Student: A tyrosine sits among leucine, methionine and isoleucine side chains on a largely helical face of BilS, a flavodoxin-like domain-containing protein from Clostridioides difficile. That face is the site for a 64-residue minibinder.

The target sequence: MKSLVLYSSLTGNTKKIAYTIYDEIQEEKDIKDVNELVDYGIDYENYDIVFLGYWVDKGICDKNSKQVLENIHNKKIALFGTMGASEKGSYGASIIEKIESIIPKDNEILGSFICQGKIAEGLKAKYKEMLKLSPDNEHIRQQLNNHEESQSHPDEQEIYEASMFAKNMMIKASIV

The starting binder: QKLDDDELAELFRYYAREAERRRKSEATIDALVNFWVAALWRAARGEPLPTEEEVEREAERILS

Modelled complex:
């Protein structure tokens, strides 16, 4: 059984999860960054399972991962993703459902995993600009604190869960 | 038309200058800032950005 771990990452969150999954796989494996591909070209023929990694952008997966997800065919797929939201439950599930819906139906989706990642530094600079116009704004201060709290994600528990996801997907791929 | 983070910031800067030109209160400026903060926070979490039309409509409502 040969595995491909394929990921798109902007700020390193999804890359961290991708390498966690890659390191857990004991069988023959490759890892590829979507952003380093020429014209999104991948020969999937030699892979029995593909782990596909995205980051959540504007209510769905990022544009580079979307390009790959819409054009993969006849594969066993394990999805993984990162998002800036700290919330568990229904929002994560709705995002997973939306992303699964864009994948051609001739694929077998073995499962899906999503966790929180850190929020980019560029947002902090915009909040500082806003403080000049509204210096006592509690909403901005709350969001700067939320930004700081995000910096520890993905955390050790999320990394452990990603490792368990990889193990479970490899088991599912061997049975089906 | 869909916006990116930089385009959203430029629209906000335009409306902040409009609030000053129209001599709007601190409460009006705070409302405009709160709209921008909420939009950027949702975007940072991966949620959709407002369209240019939505920004214009809300900003003009706040400034009215």
């Amino acid at each position: 059984m040969k595995s491909l771990v394929l990921y798109s990452s902007l700020t390193g969150n999804t890359k961290k999860i991708a390498y966690t999954i890659y390191d857990e796989i004991q069988e023959e494996k490759d890892i590829k960054d979507v952003n380093e591909l020429v014209d999104y070209g991948i020969d999937y023929e030699n892979y029995d399972i593909v782990f596909l990694g995205y980051w959540v952008d504007k209510g769905i997966c990022d544009k580079n991962s979307k390009q790959v997800l819409e054009n993969i065919h006849n594969k066993k797929i394990a999805l993984f993703g990162t998002m800036g939201a700290s919330e568990k439950g229904s929002y994560g599930a709705s995002i997973i459902e939306k992303i699964e819906s864009i994948i051609p139906k001739d694929n077998e989706i073995l499962g899906s995993f999503i966790c929180q990642g850190k929020i980019a530094e560029g947002l902090k600079a915009k909040y500082k600009e806003m403080l000049k116009l509204s210096p006592d704004n509690e909403h901005i201060r709350q969001q700067l604190n939320n930004h700081e709290e995000s910096q520890s994600h993905p955390d050790e528990q999320e990394i452990y869960e990603a490792s368990m996801f990889a193990k479970n997907m490899m088991i599912k791929a061997s049975i089906v | 038309q869909k916006l990116d983070d930089d385009e959203l910031a430029e629209l906000f800067r335009y409306y902040a200058r409009e609030a000053e030109r129209r001599r709007k209160s601190e409460a009006t400026i705070d409302a405009l800032v709160n709209f921008w903060v909420a939009a950027l926070w949702r975007a940072a979490r991966g949620e959709p950005l407002p369209t240019e039309e939505e920004v214009e409509r809300e900003a003009e409502r706040i400034l009215s």

How do they meet?

Tutor: Every structure and outcome here is computed, with no experimental check. That tyrosine is the target's Y127, and V37 and W41 on the binder's second helix lie against it. The binder's first helix forms salt bridges with target K126 and E129, while the loop after its second helix meets target K58 and G59.

Student: Is binding diminished in the A16I/G46I candidate?

Tutor: Yes, predicted binding is greatly diminished. Binder A16, in the first helix, only grazes target L133, but G46 in the loop makes backbone hydrogen bonds with target K58 and G59. The candidate has no reliable placement. A branched side chain may distort that loop, though either mutation could be responsible.

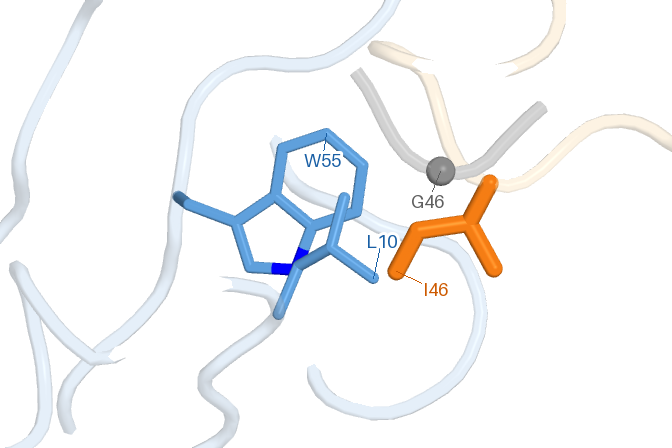
G46I near target L10 and W55, with the old binder laid onto the new pose, the old side chain gray, the new orange and target residues blue. Throughout, dashed lines are the polar contacts of just the one model drawn; some don't hold up in repeat predictions, and the text doesn't count them.

Student: Is N34D/V37S/R45A expected to enhance or reduce affinity?

Tutor: It is expected to reduce it sharply. On the second helix, N34 hydrogen-bonds to target N137, V37 nestles among target Y127, M130 and I140, and R45 rests on target G84 and A85. The new arrangement is too uncertain to show which change matters.

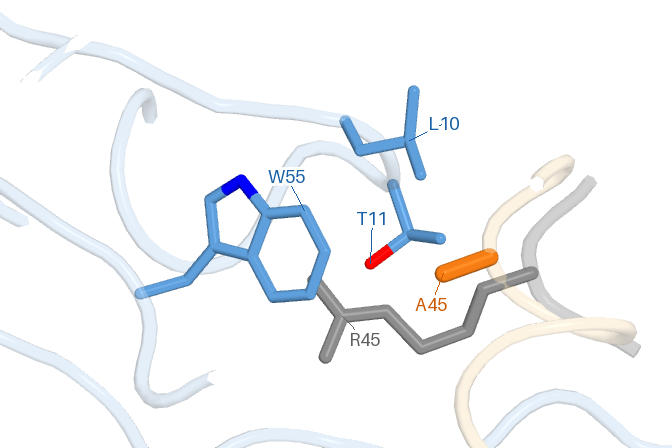
R45A with target L10, T11 and W55, the old binder laid onto the new pose.

Student: I'm deciding whether to order A44T/G46V. Does it bind better or worse than the running best?

Tutor: Far worse, by prediction. Binder A44, late in the second helix, lightly touches target G84, I119 and L123. Both replacements branch close to the backbone, and no dependable pose emerges. Losing G46 again makes it a suspect, without isolating it.

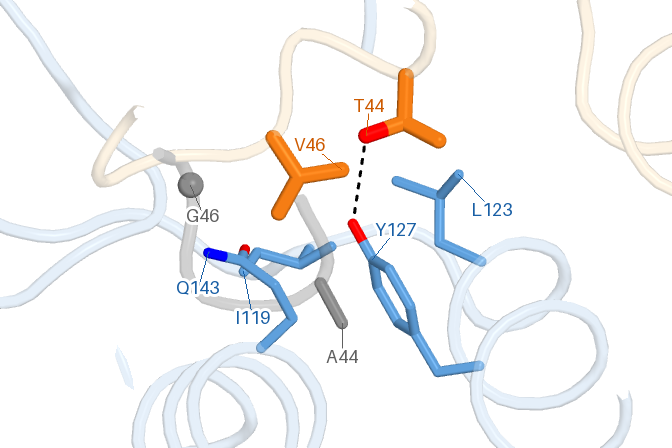
G46V and A44T with target I119, L123, Y127 and Q143, the old binder laid onto the new pose.

Student: Does binding get worse or better with V37S/P48L?

Tutor: Most likely neither, as modelled. Serine barely reaches the target residues that surround V37, and L48 in the loop keeps target K58 but loses G59. Binder D5 gains a salt bridge with target K126, perhaps compensating. V37S alone therefore seems unlikely to explain the earlier drop.

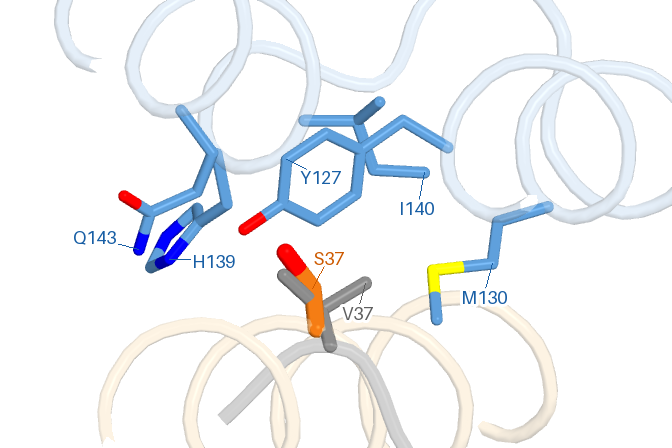
V37S among target Y127, M130, H139, I140 and Q143.

Student: Would W41D/P48E/L49V bind any differently from the running best?

Tutor: No, essentially no differently in the prediction. Binder W41 spans target I119, L123, Y127, Q143, N146 and H147. Aspartate covers much less, but touches Q143 and hydrogen-bonds to Y127. Binder E48 pairs with target K98, while position 49 has no steady contact either way. Polar gains may offset lost packing. The starting design remains the running best.

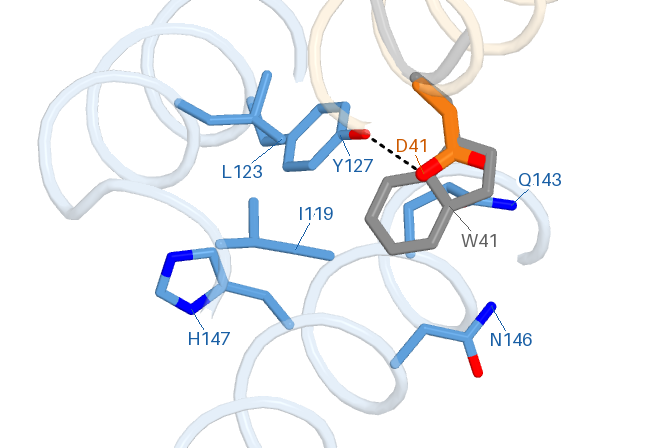
W41D with target I119, L123, Y127, Q143, N146 and H147.

Student: Pick the word for binding by W41T/R45L/G46D: stronger or weaker?

Tutor: Weaker, as computed. The mutations replace the broad tryptophan, the arginine against target G84 and A85, and the glycine bonded to target K58 and G59. The new contacts cannot be trusted, but the result again fits a loop that prefers glycine.

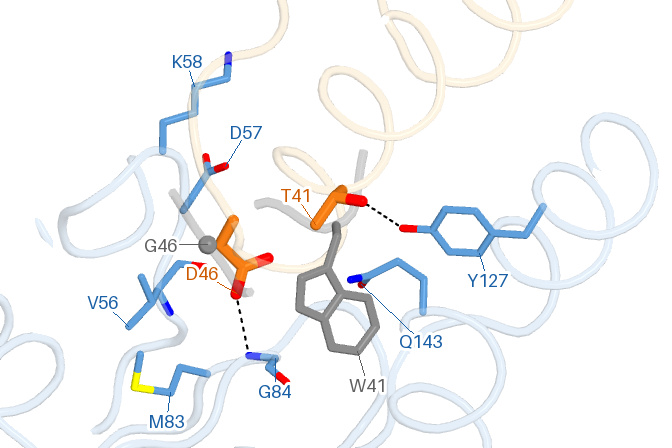
G46D and W41T with target V56, D57, K58, M83, G84, Y127 and Q143.

Student: Is binding diminished with W36F/W41D?

Tutor: No, it is predicted to be enhanced, and this becomes the running best. On the second helix, F36 keeps the tryptophan's contact with target M130 using a smaller ring. Binder D41 hydrogen-bonds to target Y127 and H139, and binder D5 gains a salt bridge with target K126. Since W41D also appears in a neutral candidate, F36 may be helping, but neither is tested alone.

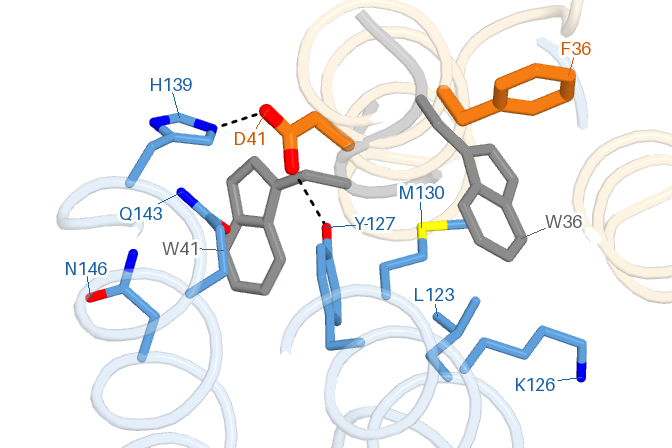
W41D and W36F with target Y127, M130, H139 and Q143.

Student: Should D5A/A9Y enhance or reduce affinity?

Tutor: It is expected to do neither. Both sit in the first helix. Alanine gives up the salt bridge to target K126, while tyrosine extends position 9's contact from target K126 to E129. Backbone hydrogen bonds appear elsewhere, but binder R13 loses its bridge to E129. The trade looks even, and is not carried forward.

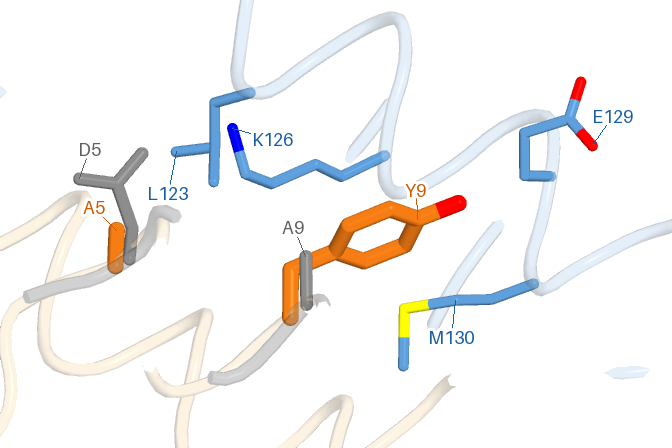
A9Y and D5A with target L123, K126, E129 and M130.

Student: If I order E26Q/D41W, should I expect better or worse binding?

Tutor: Better; predicted binding improves, making this the running best. In the second helix, E26 has no steady partner, whereas Q26 hydrogen-bonds to the backbone of target L133. Restoring W41 exchanges the aspartate's hydrogen bonds for packing against target Q143 and N146, now with F36 present. Either mutation could supply the gain.

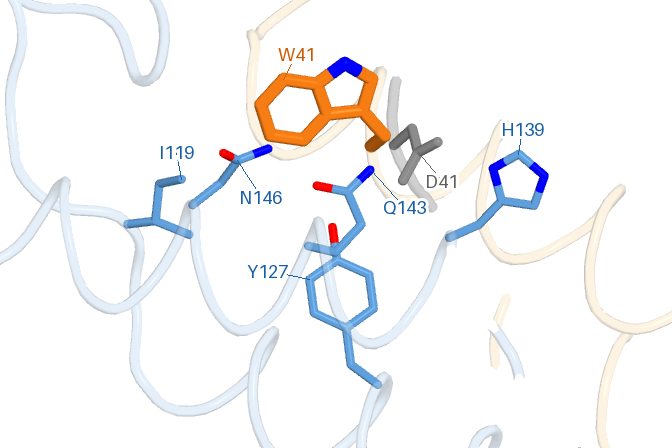
D41W with target I119, Y127, H139, Q143 and N146.

Student: Does D5A/A9Y/D30K make binding worse or better?

Tutor: Most likely better, as modelled, and all three are carried forward. Binder A5 again gives up its bridge, but Y9 now lies against target K126 and M130. In the second helix, K30 loses the aspartate's hydrogen bond to target S134. Meanwhile binder V37 gains contact with target M130 and a backbone hydrogen bond to target Y127, and W41 reaches target L123. Closer hydrophobic seating may outweigh the lost polar contacts. D30K cannot take sole credit, because the background has also changed since D5A/A9Y.

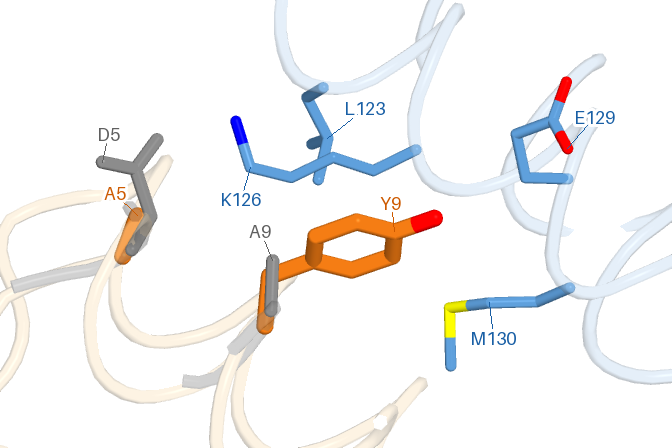
A9Y and D5A beside target L123, K126, E129 and M130.

Student: Would N34D/W41D/R45A bind any differently?

Tutor: Yes, far more weakly in the prediction. Binder D34 keeps the hydrogen bond to target N137 but loses contact with H139. D41 trades broad packing for hydrogen bonds to target Y127 and H139, and A45 no longer rests on target G84 and A85. W41D is tolerated elsewhere, so suspicion falls on N34D and R45A, which also appear together in an earlier large drop.

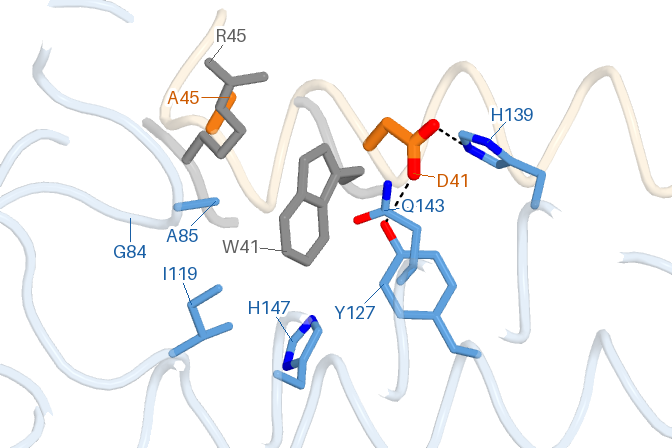
W41D and R45A with target G84, A85, Y127, H139 and Q143.

Student: Stronger or weaker for A5Y/R45D/E47K?

Tutor: Neither; computed binding is about equal, so the running best stands. Binder Y5 reaches target L123 and K126. D45 keeps target G84 and hydrogen-bonds to A85 and S86, while K47 in the loop retains target Y91 and also bonds to S86. Against that, binder D6 loses its bridge to target K126. Position 45 apparently can do without positive charge if it still engages this target loop.

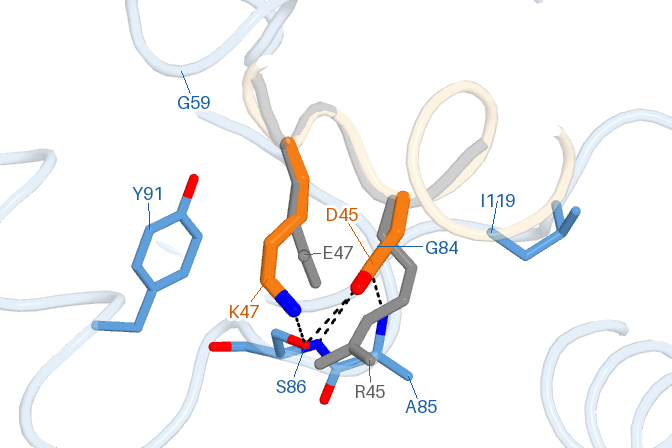
R45D and E47K with target G84, A85, S86 and Y91.

Student: Is binding diminished with W41L/A44I/P48W?

Tutor: Yes, it is predicted to fall steeply. Of the tryptophan's target partners, L41 keeps only Q143. Binder I44 adds contacts with target G84, L123 and Y127, W48 keeps target K58 but not G59, and binder V37 loses target Y127. Leucine may offer neither tryptophan's reach nor aspartate's hydrogen bonds, and bulk at 44 may shift the helix, but these effects are not separated.

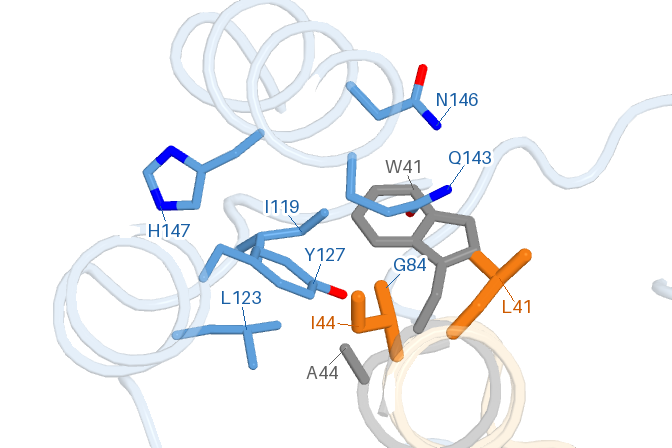
W41L and A44I with target G84, I119, L123, Y127 and Q143.

Student: Does binding get worse or better with K2P/Y15F/P48E?

Tutor: Most likely slightly better, by prediction, and the mutations are kept. Binder position 2, near the chain's start, still grazes target K58, and position 15 in the first helix has no steady contact either way. E48 stays against target K58 but loses G59. The contacts do not explain this small gain.

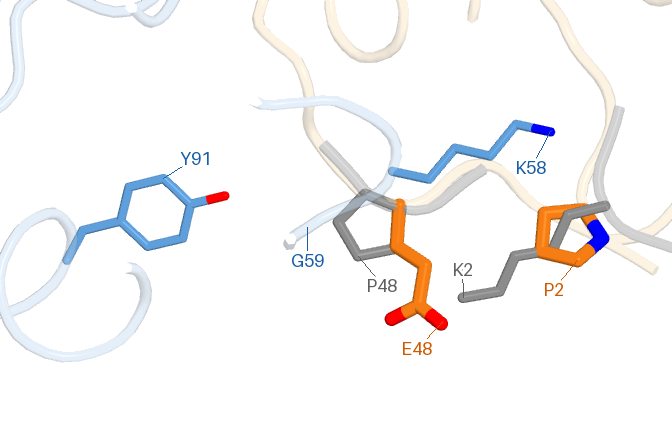
P48E and K2P with target K58, G59 and Y91.

Student: Which design is best overall?

Tutor: The one carrying K2P/D5A/A9Y/Y15F/E26Q/D30K/W36F/P48E, which has a confidently modelled interface and is predicted to bind far better than the start.

Its sequence: QPLDADELYELFRYFAREAERRRKSQATIKALVNFFVAALWRAARGEELPTEEEVEREAERILS

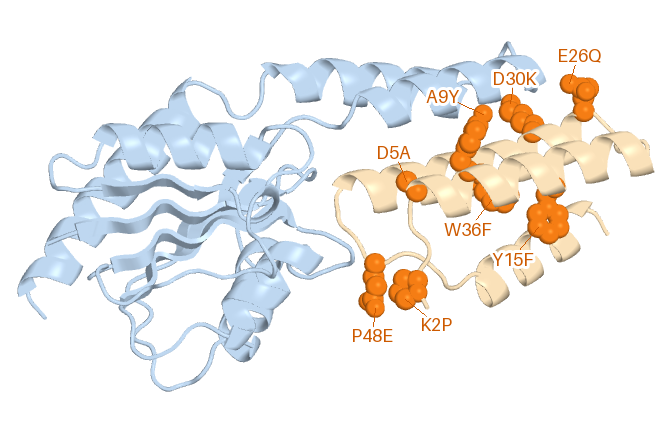
The whole final complex, with the target pale blue, the binder pale orange and side chains that differ from the start as orange spheres.

Student: So what does this target want from a binder?

Tutor: The predictions favor a helix that lays hydrophobic V33, V37, L40 and W41 across the target's Y127, M130 and I140 patch, with binder N34 hydrogen-bonding to target N137 and H139. At binder position 41, broad tryptophan or hydrogen-bonding aspartate can serve, while candidates with leucine or threonine fare poorly. The best design also has phenylalanine at 36, aromatic Y9 and F12 along target K126, M130 and L133, and acidic D6 paired with K126.

Where the second helix ends, the predictions favor small A44, a side chain at 45 that reaches the target's G84 loop, and G46 for backbone pairing with target K58 and G59. Binder position 48 is more forgiving. They argue against replacing G46, branching at 44, or combining N34D with R45A, though each warning is inferred from mutations made in groups.